# Mutating a nanobody against a DUF4468 domain-containing protein

The surface this nanobody covers on its target, a DUF4468 domain-containing protein, consists largely of beta strands and their connecting loops, with aromatic and aliphatic side chains lying among charged ones. All structures and binding outcomes here are predictions from a modelled interface, not measurements.

Target sequence: MKRLLTFTLLVFLSLFAFAQQKPEPFGLKLGISTKEETMNVIAKEGGRVVDSGYKVIKGDVVNPNVEGVVVRRLPVDNLVSATFWFFKGKLYKIEYLFPLSMEKEEFYMVYEQLKKKYGNPRRYVRPYLADGIAEWNFGDVRMSLIAPWVSRSMYLIYEHTPTAREVERSDQEVFDKETAKPKRGL

Starting nanobody: DVQLVESGGGSVQAGGSLRLSCAASGRTSDLNAVAWFRQAPGKEREFVVAIKRIGGSTSYADSVKGRFTISVDNAKDTVYLQMNSLKPEDTAVYYCAATMSFLLEAEDFAYWGLGTQVTVSS

In silico complex, binder last:
């Protein structure tokens, strides 16, 4: 009785703790870390910025509240590039780009590393005659591994979901202001 | 999954104009670039134009600069290609393609439409 209860409690605590560990790539906290902190981490890790700018909404209209920074040379095995997205100066999304072979080996390799670290995903689709996807939810952070069936590229996306909804609202506000302007010549 | 559907293709005489549309559906919030490619009979598929989500930067093939204009309407998840001053050599199947990458080689594009035929008569 006593040993069985102790064993059961240890198993539940292990599963619970394992399922609640949020991802913090390079110590970065989605929804909390600032652009300045993120750029300092990128520099410390040897990353090179190769592109940056505001998010495009329509034509040449951008959302000045949403900025993306594209980085290469971060110390992640087989990484082609990483994109860091900021809303009002706070990091809310990280997108990793990896190569993907026809055999989808890279998906299974990264999947097994993520599964070992974070446990089973909430959604899993093998990349076989369909897009591969593995998704984990960590409360306010979603982690998605995506292997499109016909692509040479695979993606690992970390997203602070409450902030992503704010970004959608901000995009719509910018779009509405632009379309409410009087048209020249009418 | 992301699905792309082209429309607006057709036949036009040289010097005419056409406007192609590409409607995207599904997981579109992660797309970082959209492009048009074209393929004429007996030729390899060629890049026409792309637009990236960062800064609205556009890249045009030299053969279409000044005649073609790409634009986006992210609220409708739609990309447009305005084709003016059309020439017989613009005759091809036009494909919309999208990627979560900022790399613009054909093999970096994960999602493709089925294409729309554009025919330009002399």
């Amino acid at each position: 009785m006593k040993r069985l209860l102790t064993f059961t409690l240890l198993v539940f605590l292990s599963l619970f703790a394992f399922a609640q560990q949020k991802p913090e790539p390079f110590g970065l906290k989605l929804g909390i870390s600032t652009k300045e902190e993120t750029m300092n981490v990128i520099a410390k890790e040897g990353g090179r910025v190769v592109d940056s700018g505001y998010k495009v909404i329509k034509g040449d209209v951008v959302n000045p509240n949403v900025e993306g920074v594209v980085v290469r040379r971060l110390p992640v095995d087989n990484l082609v590039s990483a994109t860091f997205w900021f809303f009002k100066g706070k990091l809310y999304k990280i997108e990793y780009l990896f190569p993907l072979s026809m055999e989808k080996e890279e998906f299974y390799m990264v999947y097994e590393q993520l599964k070992k670290k974070y446990g089973n995903p909430r959604r899993y689709v093998r990349p076989y005659l369909a897009d591969g996807i593995a998704e984990w939810n960590f409360g306010d952070v979603r982690m998605s591994l995506i292997a499109p069936w016909v692509s040479r590229s695979m993606y690992l996306i970390y997203e602070h979901t409450p902030t992503a909804r704010e970004v959608e609202r901000s995009d719509q506000e910018v779009f509405d202001k632009e379309t409410a302007k009087p048209k020249r010549g009418l | 999954d992301v699905q792309l559907v082209e429309s607006g293709g057709g036949s036009v005489q040289a010097g005419g104009s056409l406007r192609l549309s590409c409607a995207a559906s599904g997981r579109t919030s992660d797309l970082n670039a959209v492009a048009w490619f074209r393929q004429a009979p007996g030729k390899e598929r060629e890049f026409v134009v792309a637009i990236k989500r960062i800064g609205g930067s556009t890249s045009y093939a030299d053969s279409v600069k000044g005649r073609f204009t790409i634009s986006v309407d992210n609220a409708k998840d739609t990309v447009y290609l305005q084709m003016n001053s059309l020439k017989p050599e613009d005759t091809a199947v036009y494909y919309c393609a999208a990627t979560m990458s900022f790399l613009l080689e054909a093999e970096d594009f994960a999602y493709w439409g089925l294409g729309t035929q554009v025919t330009v008569s002399s």

Residues are numbered sequentially along each chain, not by an antibody scheme. Each trial mutates the current lead, the best design so far, and is compared with it.

Trial 1. Ile54Glu makes predicted binding much weaker. In the starting design, this CDR2 isoleucine rests against the target's Ser52, Gly53, Gly68 and Trp85. With glutamate, the model finds no reliable placement for the nanobody, probably because a carboxylate is costly to bury against glycines and an aromatic ring.

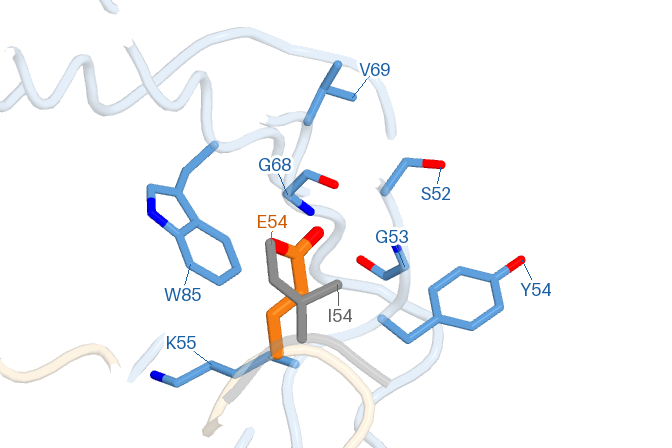
Ile54Glu overlaid on the earlier pose near target Gly53, Gly68 and Trp85, with the old side chain gray, the new one orange and target residues blue. Only one of the repeated predictions is pictured each time, with dashes for its possible hydrogen bonds; the text goes by what most predictions agree on, which may be fewer bonds.

Trial 2. Ile54Thr has a large negative predicted effect, and again no dependable pose emerges. Threonine keeps isoleucine's branched shape but is smaller and carries a hydroxyl, which suggests that being uncharged is not enough beside the target's Trp85.

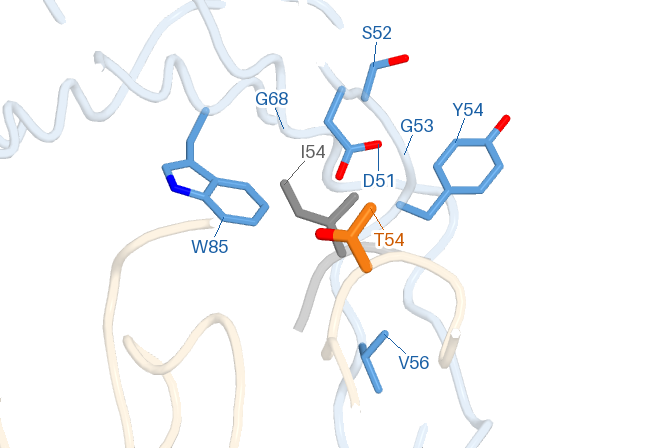
Ile54Thr with target Ser52, Gly53, Gly68 and Trp85.

Trial 3. Asp30Glu is expected to reduce affinity sharply. The CDR1 aspartate forms a salt bridge with target Lys93 and lies against Ile157, close to the acidic Glu95 and Glu159. The variant cannot be placed with confidence. Its extra methylene may push the charge toward those glutamates or crowd the site.

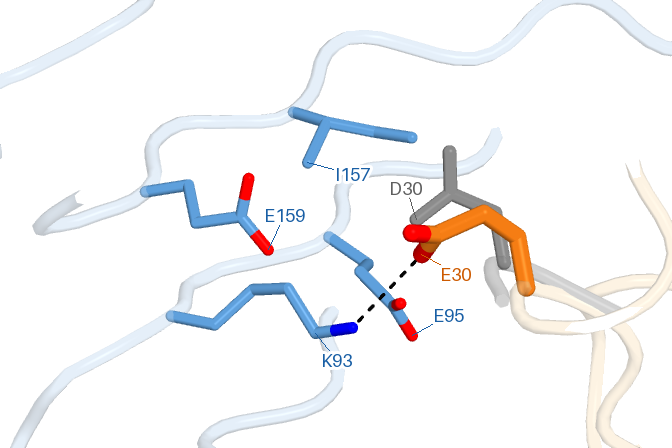
Asp30Glu with target Lys93, Glu95, Ile157 and Glu159.

Trial 4. With Ile54Gly + Leu103Ile + Glu107Asp, predicted binding is far weaker, and the pose becomes uncertain. Glycine removes the side chain facing target Trp85, while the CDR3 mutations reshape residues that lean on target Leu97 and Arg152. Earlier trials make position 54 a suspect, but the three effects cannot be separated.

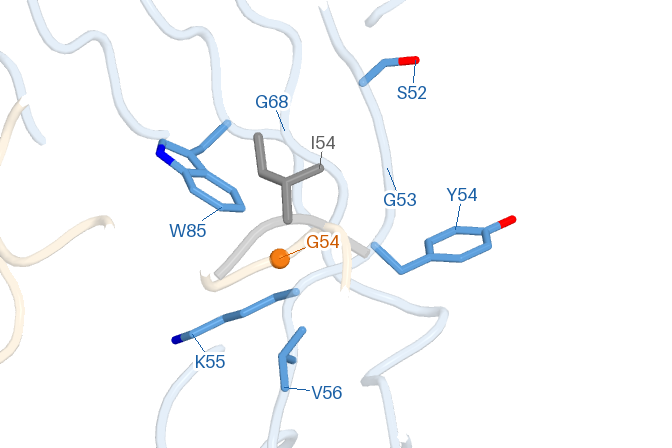
Ile54Gly laid onto the earlier pose, near target Gly53, Gly68 and Trp85.

Trial 5. Phe109Met is expected to enhance affinity greatly, and it becomes the current lead. The CDR3 phenylalanine has no consistent target contact, whereas the methionine makes a backbone hydrogen bond to target Ser151. The nanobody's Asp108 also gains a salt bridge with target Arg152, though its Arg27 leaves target Ile146. A slimmer, flexible side chain may help indirectly, by letting CDR3 settle against the target loop.

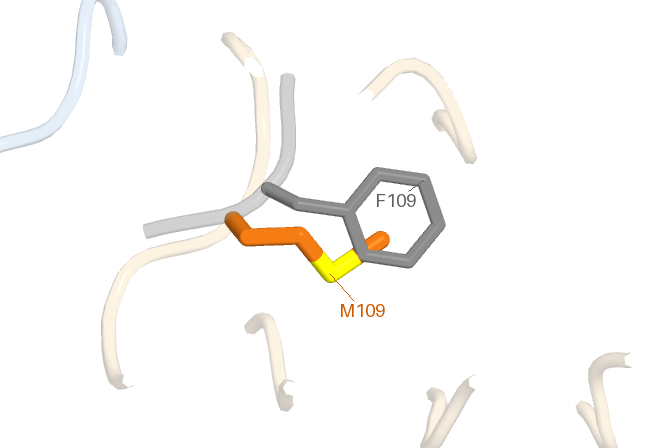
Phe109Met, with no target residue near enough to be drawn.

Trial 6. For Arg53Phe, predicted binding is stronger, so the mutation joins the lead. The CDR2 arginine touches target Lys55 and Trp85, putting two positive charges close together. Phenylalanine gives up both contacts but keeps the backbone hydrogen bond with target Val56, and framework Val72 and Asn74 pick up backbone bonds with target Gly59 and Ile57. Relief of charge repulsion is a plausible cause, since the ring adds no packing.

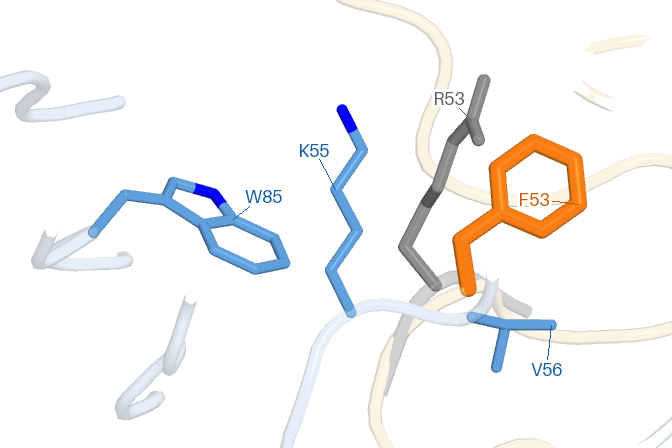
Arg53Phe with target Lys55, Val56 and Trp85.

Trial 7. The predicted effect of Gly55Ser + Leu103Arg + Tyr111Trp is strongly negative. In CDR2, Ser55 loses glycine's backbone hydrogen bond with target Tyr54. In CDR3, Arg103 trades packing on target Leu97 for a hydrogen bond to Ser153, while Trp111 bonds to target Asp131 and meets Pro148, where tyrosine made only glancing contacts. The new bonds apparently cannot offset the losses, though no single mutation can be blamed.

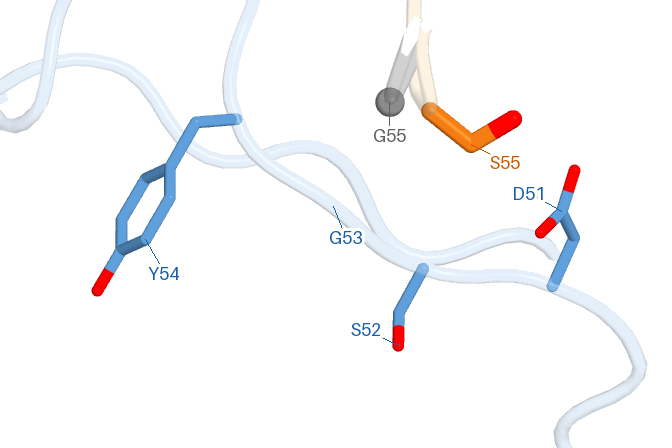
Gly55Ser with target Asp51, Ser52, Gly53 and Tyr54.

Trial 8. Phe102Thr leaves predicted binding essentially unchanged, and the lead keeps its phenylalanine. That CDR3 ring sits on target Val70 and Thr83, while threonine only grazes Val70. The packing here seems to contribute little.

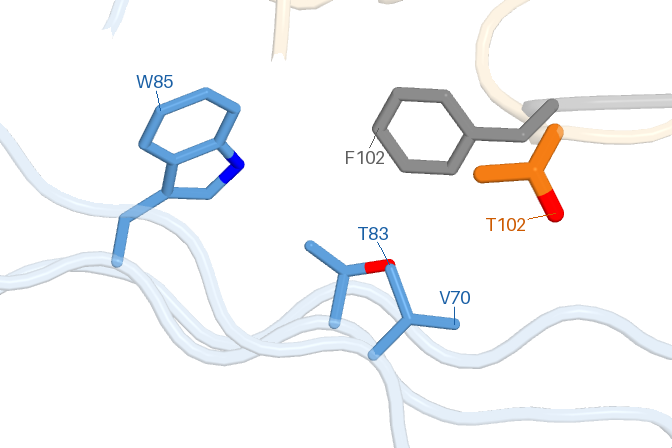
Phe102Thr with target Val70, Thr83 and Trp85.

Trial 9. Ile54Val is expected to reduce affinity. Valine touches the same target residues, Ser52, Gly53, Gly68 and Trp85, so the contacts alone do not explain the drop. With one carbon fewer, it may fill the space less well. Unlike the similarly shaped threonine, however, it retains a pose.

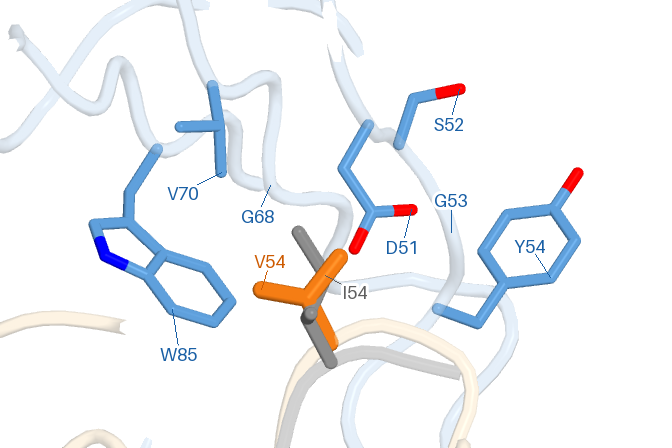
Ile54Val with target Ser52, Gly53, Gly68 and Trp85.

Trial 10. Predicted binding is much weaker with Leu103Trp. The side chain moves from target Leu97 to Val80, and nearby Met100 and Phe102 in CDR3 lose touch with target Ile146 and Thr83. The nanobody's Asp1 also loses a salt bridge with target Arg123. The indole is probably too bulky for leucine's spot and shifts the loop.

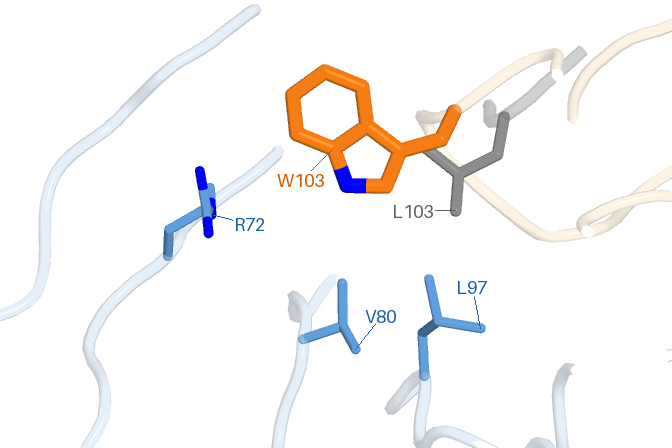
Leu103Trp with target Arg72, Val80 and Leu97.

Trial 11. Asp108Glu has a neutral predicted effect and is not kept. Both acids form a salt bridge with target Arg152, a backbone hydrogen bond to Ser151 and a hydrogen bond to Ser153. This CDR3 site appears to have room for the extra length, unlike position 30.

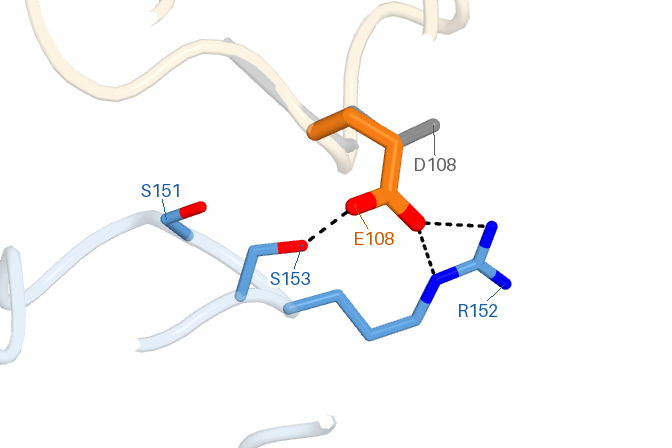
Asp108Glu with target Ser151, Arg152 and Ser153.

Trial 12. Ser29Asp + Ala110Ser + Tyr111Ser is expected to reduce affinity substantially. In CDR1, Asp29 keeps the backbone hydrogen bond to target Lys93 but brings negative charge near Glu159 and Glu168. In CDR3, Ser110 still meets target Pro148, while Ser111 loses tyrosine's light contact with target Asp131 and Ile146. Repulsion and the missing ring could both contribute.

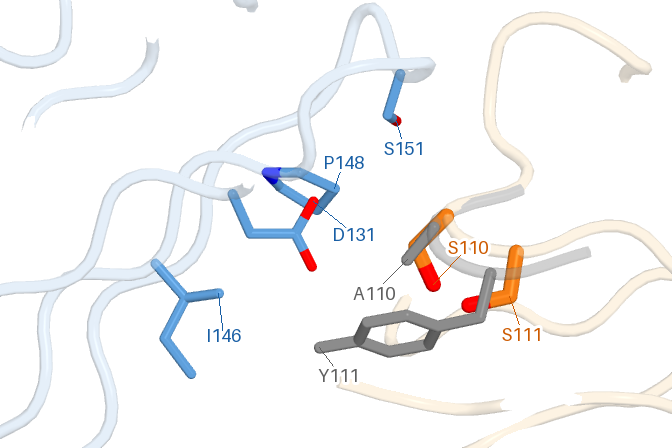
Ala110Ser + Tyr111Ser with target Asp131, Ile146, Pro148 and Ser151.

Trial 13. Ile54Ser has a strongly negative predicted effect, leaving no trustworthy pose. Serine is small and polar, so it probably cannot replace isoleucine's hydrocarbon surface against target Gly53, Gly68 and Trp85.

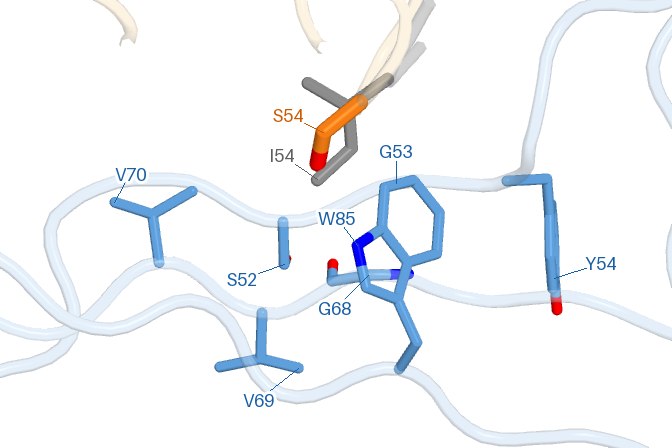
Ile54Ser with target Ser52, Gly53, Gly68 and Trp85.

Trial 14. Asp30Asn + Ile54Leu + Glu107His makes predicted binding stronger, and all three enter the lead. Asn30 swaps the salt bridge with target Lys93 for a hydrogen bond, stays on Ile157 and removes the negative charge beside Glu95 and Glu159. Leu54 leaves target Ser52 but still covers Gly53, Gly68 and Trp85. His107 preserves glutamate's backbone bonds with target Ser151 and Arg152 and its packing on Arg152. Three hydrogen bonds disappear elsewhere, from nanobody Arg27, Val72 and Asn74. Reduced repulsion may explain the gain, but no mutation is isolated.

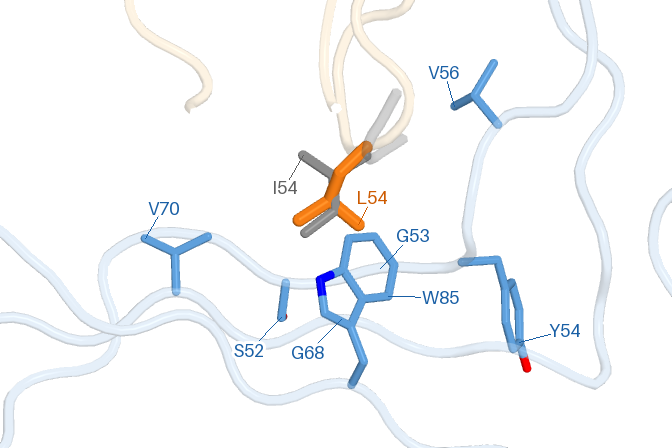
Ile54Leu with target Gly53, Gly68, Val70 and Trp85.

Trial 15. With Phe53Ile + Thr99Leu + Asp108Leu, predicted binding is far weaker, and the model settles on no convincing pose. In the lead, Phe53 makes a backbone hydrogen bond with target Val56, while CDR3's Thr99 and Asp108 both bond to target Tyr155, the latter through a backbone bond. Replacing two polar residues with leucine may disrupt that arrangement, though position 53 could also matter.

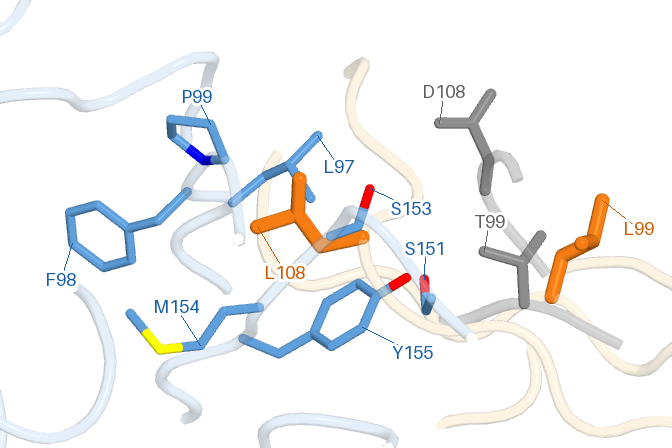
Asp108Leu + Thr99Leu overlaid on the earlier pose, near target Leu97, Ser153 and Tyr155.

The best design overall comes from trial 14 and carries Asp30Asn + Arg53Phe + Ile54Leu + Glu107His + Phe109Met. Its interface is modelled with confidence, and its predicted binding is much stronger than the starting nanobody's.

Final nanobody: DVQLVESGGGSVQAGGSLRLSCAASGRTSNLNAVAWFRQAPGKEREFVVAIKFLGGSTSYADSVKGRFTISVDNAKDTVYLQMNSLKPEDTAVYYCAATMSFLLEAHDMAYWGLGTQVTVSS

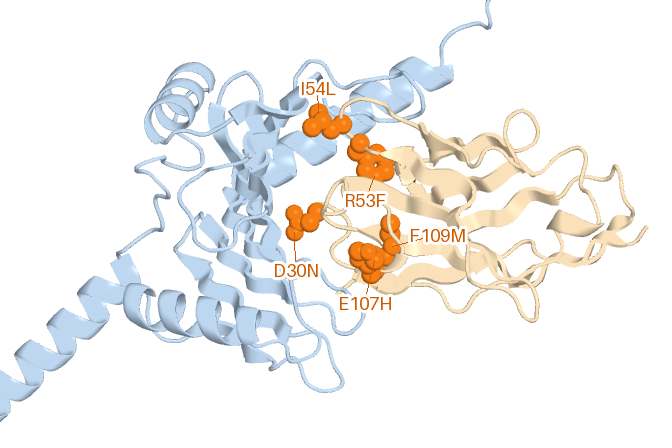
The final complex, with the target pale blue, the nanobody pale orange and the side chains that differ from the start as orange spheres.

Against this target, the predictions favor a large aliphatic residue, isoleucine or leucine, at nanobody position 54, covering target Gly53, Gly68 and Trp85. Smaller or polar replacements fare worse. Next door, phenylalanine at 53 is preferred to arginine beside target Lys55. In CDR1, the best design reaches target Lys93 with a neutral asparagine at 30, while glutamate there, and possibly aspartate at 29, should be avoided near the target's acidic residues.

In CDR3, the predictions favor methionine over phenylalanine at 109, with backbone hydrogen bonds along target Ser151 and Arg152, and leucine over bulky tryptophan at 103, against target Leu97. Position 108 accepts either acid, and 102 tolerates losing its ring. Gly55 in CDR2 and the polar Thr99 are prudent to keep, although the evidence for both comes only from combined mutations.